Researcher: A leucine on a target helix sits amid the site, touched by two loops of a nanobody. The target is large ribosomal subunit protein bL28 from Methylobacterium radiotolerans.

Target sequence: MARRCELTGKAVQVGHLVSHSNRKTKCRFLPNLCNVTLQSDALGKRVRLRVTAHALRSVEHRGGLDAFLIKAGEGDLSQTARLLKREIHKKLAETPAAAA

Starting nanobody: QVQLVESGGGLVQPGGSLRLSCVASGFSLSSDDAYSMGWFRQAPGKEREGLSRIYNSPDDITSYSDSVKGRFTISRDNAKNTVYLQMNSLKPEDTAVYYCARIRFGGPFNSRGDYWGQGTQVTVSS

Co-folded model of the target and the binder:
Amino acid sequence: MARRCELTGKAVQVGHLVSHSNRKTKCRFLPNLCNVTLQSDALGKRVRLRVTAHALRSVEHRGGLDAFLIKAGEGDLSQTARLLKREIHKKLAETPAAAA
Amino acid sequence: QVQLVESGGGLVQPGGSLRLSCVASGFSLSSDDAYSMGWFRQAPGKEREGLSRIYNSPDDITSYSDSVKGRFTISRDNAKNTVYLQMNSLKPEDTAVYYCARIRFGGPFNSRGDYWGQGTQVTVSS
Repeated sequence: MARRCELTGKAVQVGHLVSHSNRKTKCRFLPNLCNVTLQSDALGKRVRLRVTAHALRSVEHRGGLDAFLIKAGEGDLSQTARLLKREIHKKLAETPAAAA
Repeated sequence: QVQLVESGGGLVQPGGSLRLSCVASGFSLSSDDAYSMGWFRQAPGKEREGLSRIYNSPDDITSYSDSVKGRFTISRDNAKNTVYLQMNSLKPEDTAVYYCARIRFGGPFNSRGDYWGQGTQVTVSS
């Protein structure tokens, strides 16, 4: 059974890799994958995902899970991530603008 | 330095239309930063009201408050670094100062914008 990133769907090779992801989440150092819990402000919940360090850096660069998912093309996402993207998209389109 | 400058306000009769513009400088609307642009308004004696947001996404996700949905349309032109608010079917109740804001994406939905313009007056009167 191939190990796959739950955001990008990329399969990972078994081998020596060191994942260094210390910013704001616990990251268990498994070859090529980290278990992380990410906040979705649009959905109002935390989401637990197993992801590559590269995907996690992309999430952080984009400013969080919601921003990452809505800016990513569906072809670049796993099935799990596409479902999350669609839920987030629906919530953002329904939410009225916040008062200042 | 980030700046937002609103224009396009003025006096218009009920039922009329105006198009507001918000020109951004100091950052690019097409950037990878996770943010949204929003329009707000404040009438005398009232709290500031959020009207519409447009998210920096490939499909330009938008949202509207109930008071303006169906009458107002937010859009953007990345080549001109400008966000627009097309206001149709204007009512006297729409009289207010209208503000453009950049709102960081990544926190709870709240009322805080990172940067605000100075505002442009819209008056709807016979």

Modeller: That is target Leu92, met by binder Tyr55, Ile61 and Phe105. All structures and binding effects here are computed, not measured. Numbering is sequential along each chain, without an antibody scheme. Each step modifies the parent, the best design so far.

Researcher: What do the CDR1 substitutions D32E and D33R do to binding?

Modeller: They enhance predicted binding and are carried forward. Binder residue 32 loses its salt bridge to target Arg62, but Arg33 hydrogen-bonds to the target's His61 backbone, and binder Ala34 settles against target Ala67 and Ile70. Neither substitution can be credited alone.

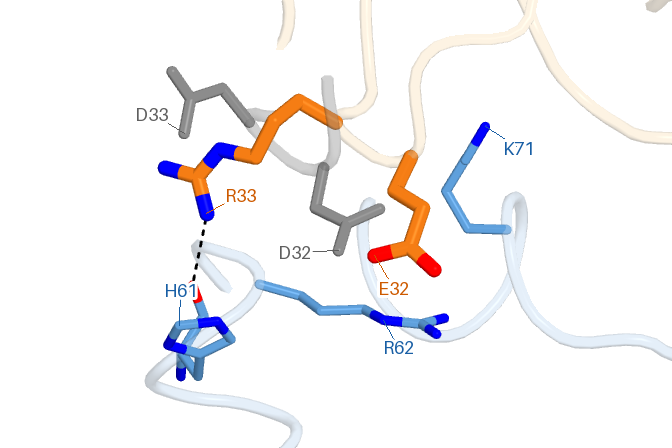
D32E and D33R near target His61, Arg62 and Lys71, with old side chains gray, new ones orange and target residues blue. In every panel, a dashed line is a polar contact in that particular model; the description keeps to bonds found in a majority of the models.

Researcher: True or false: A34D, in CDR1, would boost affinity.

Modeller: False; predicted affinity falls sharply. The alanine rests against target Ala67, Ile70 and Lys71, where burying a charge is probably costly. The variant has no reliable pose to confirm that.

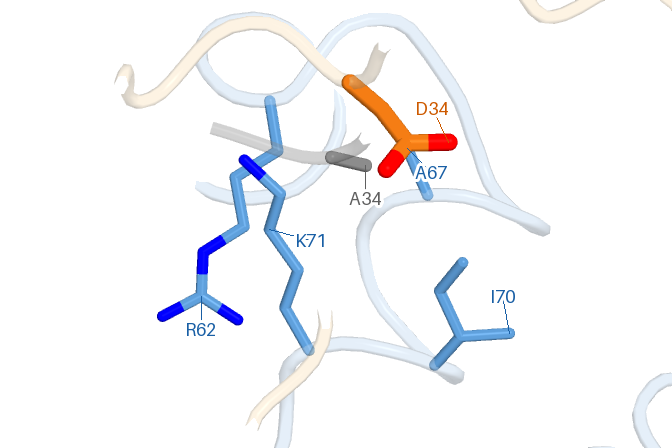
A34D with target Arg62, Ala67, Ile70 and Lys71.

Researcher: Does R112E, in CDR3, make it bind better?

Modeller: No, it is predicted to bind worse. Arginine lies against target Ala100, which glutamate hardly reaches, and binder Arg53 loses target Ala97. The target's terminal carboxylate may repel the acid.

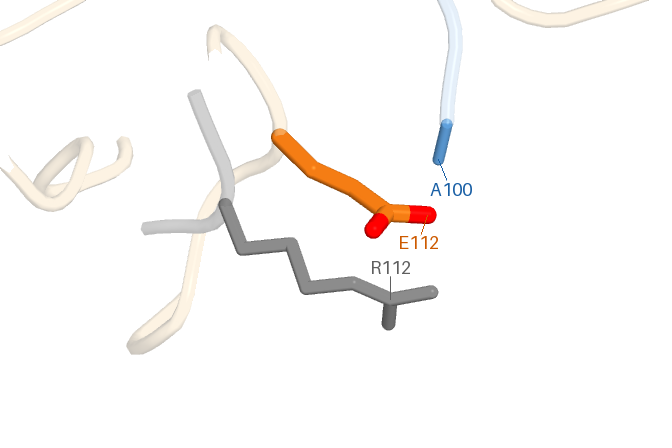
R112E beside target Ala100.

Researcher: Is the version with R33D and S36A, both in CDR1, better than the parent?

Modeller: No, it is modelled as a poorer binder. The bond to target His61 disappears, and binder Tyr35 replaces Ala34 against target Ala67 and Ile70. Binder residue 36 makes no stable contact either way, but could still contribute.

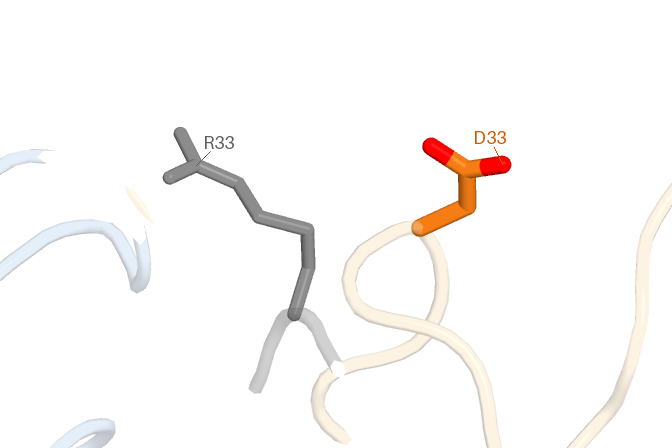
R33D, with the old binder overlaid on the new pose and no target residue close enough to draw.

Researcher: Explain what S57P in CDR2 and R112N in CDR3 do together.

Modeller: They severely impair predicted binding. The original residues touch target Ile70 and Ala100 respectively, while the variant cannot be placed confidently. Proline might distort CDR2, but either substitution could be responsible.

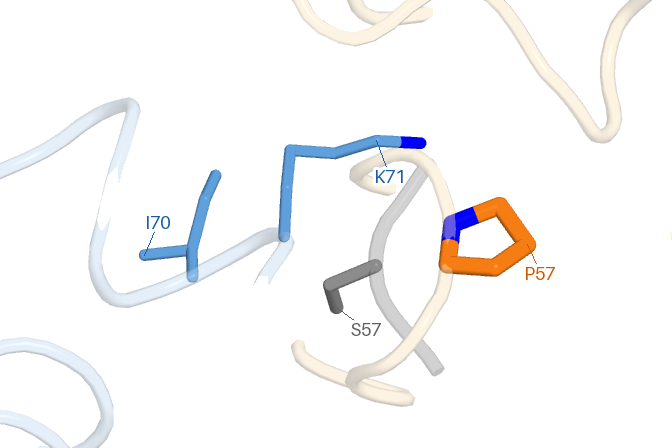
S57P near target Ile70 and Lys71, with the variant overlaid on the parent's pose.

Researcher: True or false: G107H, in CDR3, would raise affinity.

Modeller: False; computed affinity goes down. Glycine's backbone hydrogen-bonds to target Asp41, whereas histidine finds no lasting partner, and packing on target Ile70 and Ala97 diminishes. The turn may need glycine's flexibility.

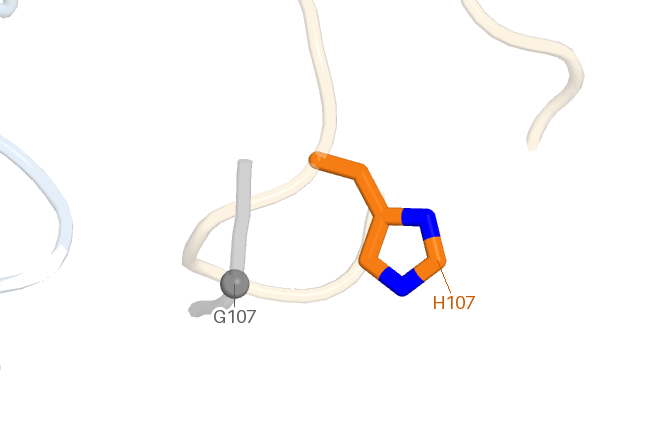
G107H, with the old binder overlaid on the new pose and no target residue in range.

Researcher: Does I103G, also in CDR3, improve binding?

Modeller: Yes, predicted binding rises greatly, making this the parent. Isoleucine only grazes target Ala97, and glycine has no stable contact. Elsewhere, binder Glu32, Asp59 and Pro108 gain contacts with target Lys71, His89 and Ala100 respectively, while some CDR1 contacts go. Removing bulk may let the loops reseat; local contacts do not explain the gain.

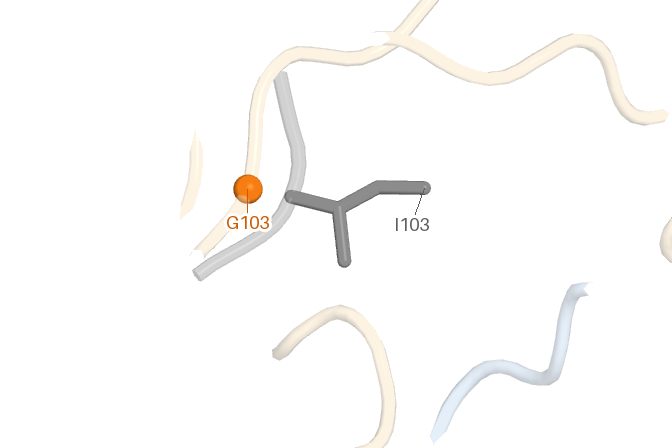
I103G, with the old binder overlaid on the new pose and no target residue nearby.

Researcher: Is the N56D version, changed in CDR2, a better binder?

Modeller: Yes, it is predicted to be better and becomes the parent. A backbone hydrogen bond to target Lys71 gives way to a salt bridge, so charge pairing probably helps. Binder Glu32 also moves from that lysine to target His61, and binder Arg33 reaches target Glu60 and Gly63.

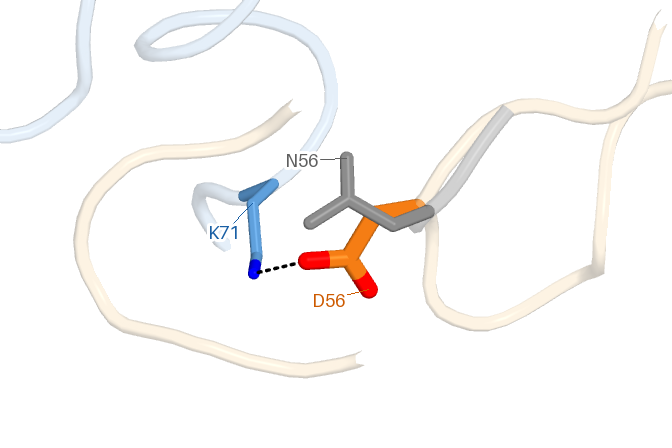
N56D beside target Lys71.

Researcher: What does I61N, in CDR2, do to binding?

Modeller: It greatly weakens modelled binding. Isoleucine nestles among target Ile70, His89, Leu92 and Ala93; asparagine holds none of them, probably being too polar for this largely hydrophobic patch. Binder Asp59 also loses its hydrogen bond to target His89.

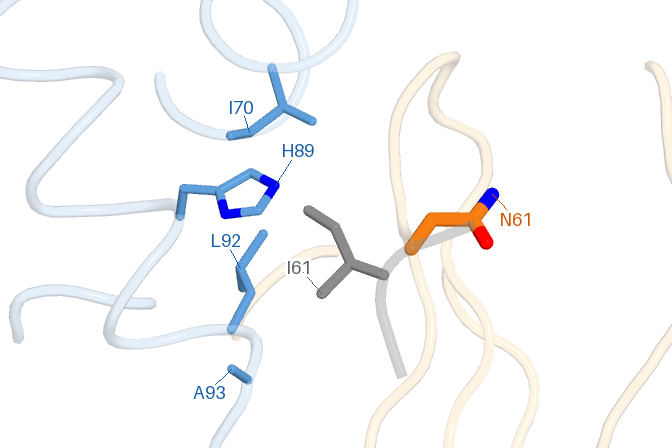
I61N with target Ile70, His89, Leu92 and Ala93.

Researcher: True or false: R33S in CDR1 with S111K in CDR3 would boost affinity.

Modeller: False; predicted affinity stays about level, so the parent stands. Serine gives up arginine's contacts with target Glu60 and Gly63. Lysine keeps the backbone-to-backbone bond with target Ala100 and leans on it and Ala99. Losses and gains may cancel.

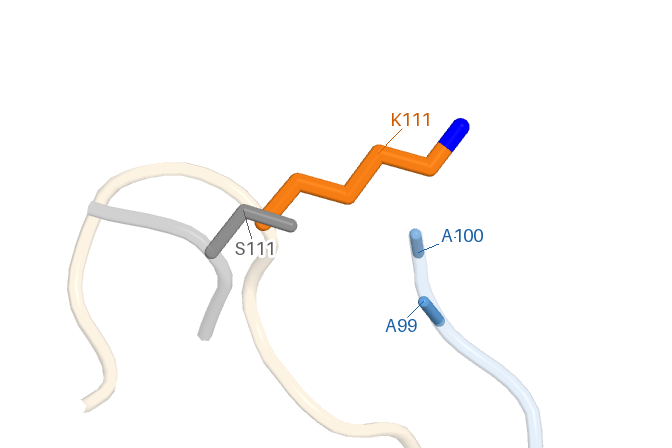
S111K beside target Ala99 and Ala100.

Researcher: Does F105L, in CDR3, make it bind better?

Modeller: No, it is expected to bind far worse. Leucine still touches target Asp66, Ala67 and Ile70 but misses Leu92. The phenylalanine ring seems necessary to span both helices.

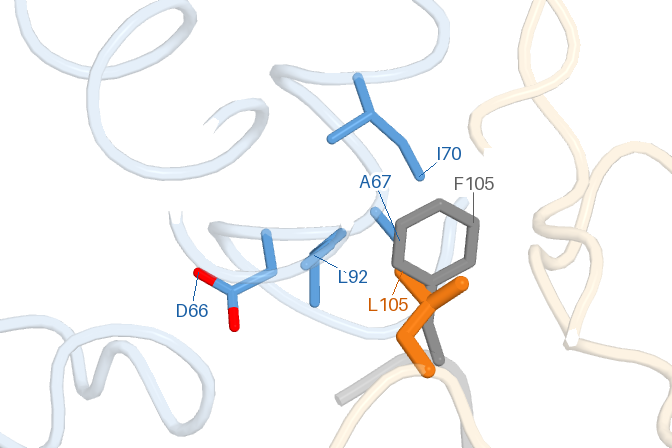
F105L with target Asp66, Ala67, Ile70 and Leu92.

Researcher: Does the version with Y55L in CDR2 and S111F in CDR3 beat the parent?

Modeller: No, it is a much poorer binder in the predictions. Leucine retains tyrosine's contact with target Leu92, but phenylalanine loses serine's hydrogen bonds to target Ala100, and the binder's framework Phe40 leaves target Ala97 and Ala99. The new ring may displace the target's tail, though neither substitution is isolated.

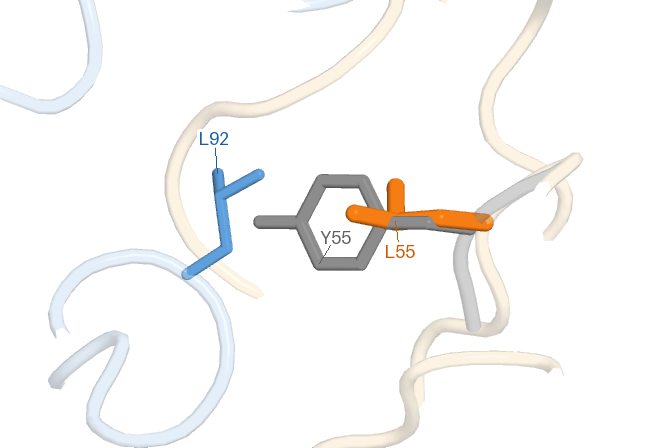
Y55L beside target Leu92.

Researcher: Explain what I61Y, in CDR2, does.

Modeller: It strongly impairs predicted binding. Tyrosine keeps target Leu92 and Ala93 but loses Ile70 and His89, and binder Asp59 again loses its hydrogen bond. The ring probably fits poorly between the helices.

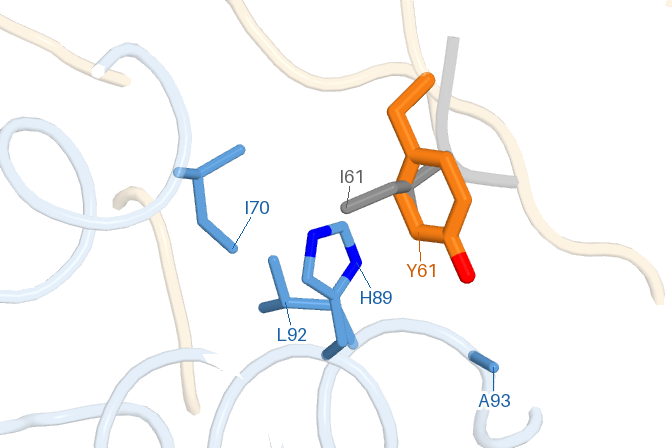
I61Y with target Ile70, His89, Leu92 and Ala93.

Researcher: True or false: S57I, in CDR2, would increase affinity.

Modeller: False; computed affinity drops steeply. Serine just brushes target Ile70, whereas isoleucine presses on it and Lys71, and binder Phe109 loses target Ala99. Crowding is possible, but these contacts hardly explain so large a drop.

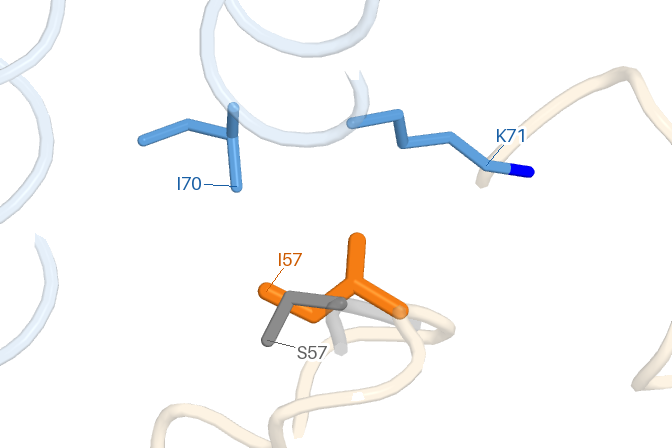
S57I beside target Ile70 and Lys71.

Researcher: Do D59H in CDR2 and S111V in CDR3 improve binding?

Modeller: No, predicted binding stays about the same, and neither is kept. Histidine loses aspartate's hydrogen bond to target His89, suggesting that bond is dispensable unless valine compensates. Valine preserves the backbone pairing with target Ala100.

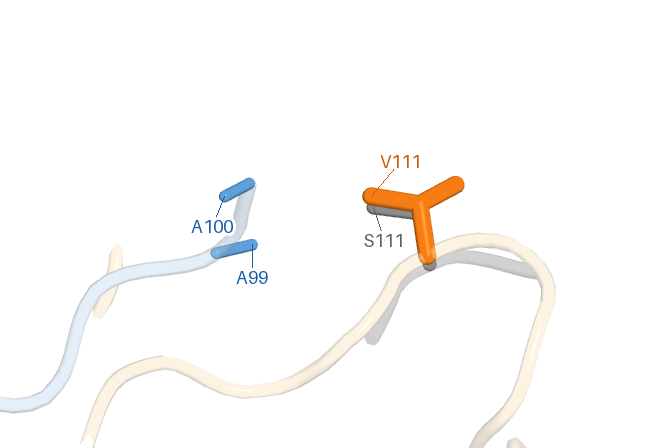
S111V beside target Ala99 and Ala100.

Researcher: Is the I61F version, in CDR2, better than the parent?

Modeller: No, it is modelled as far poorer. Phenylalanine retains target His89, Leu92 and Ala93 but, like asparagine and tyrosine, loses Ile70. Hydrophobicity alone appears insufficient; isoleucine's compact, branched shape probably matters too.

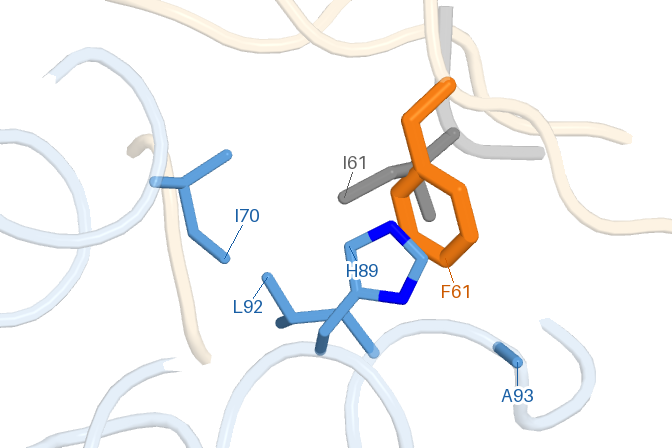
I61F with target Ile70, His89, Leu92 and Ala93.

Researcher: Which design is best overall?

Modeller: The one carrying D32E, D33R, N56D and I103G. Its interface is confidently modelled, and it is predicted to bind far better than the start.

Final sequence: QVQLVESGGGLVQPGGSLRLSCVASGFSLSSERAYSMGWFRQAPGKEREGLSRIYDSPDDITSYSDSVKGRFTISRDNAKNTVYLQMNSLKPEDTAVYYCARGRFGGPFNSRGDYWGQGTQVTVSS

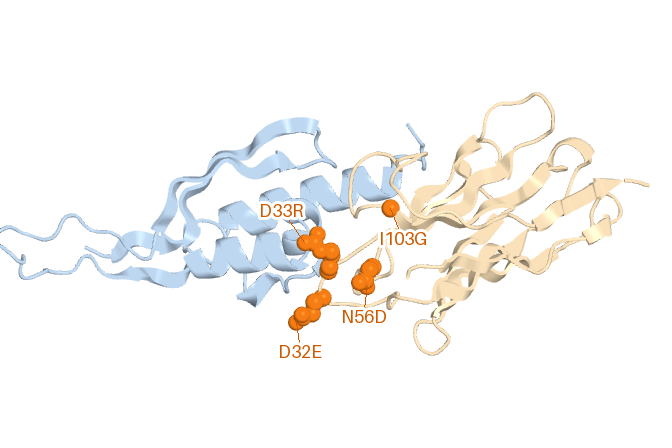
The final complex, with the target pale blue, the binder pale orange and side chains that differ from the start as orange spheres.

Researcher: What does this target want from a binder?

Modeller: The predictions favor a hydrophobic core bridging target Ile70 and Leu92, supplied by the binder's branched Ile61 and aromatic Phe105, with Tyr55 alongside. Around it, they favor an acid at binder position 56 facing target Lys71, and glycines at binder positions 103 and 107. CDR3 holds the target's tail through backbone hydrogen bonds, which may explain why binder position 111 accepts lysine or valine in paired substitutions.

On the binder, they disfavor asparagine or aromatic rings at 61, a smaller side chain at 105, acids at 34 and 112, and added bulk at 57 or 107.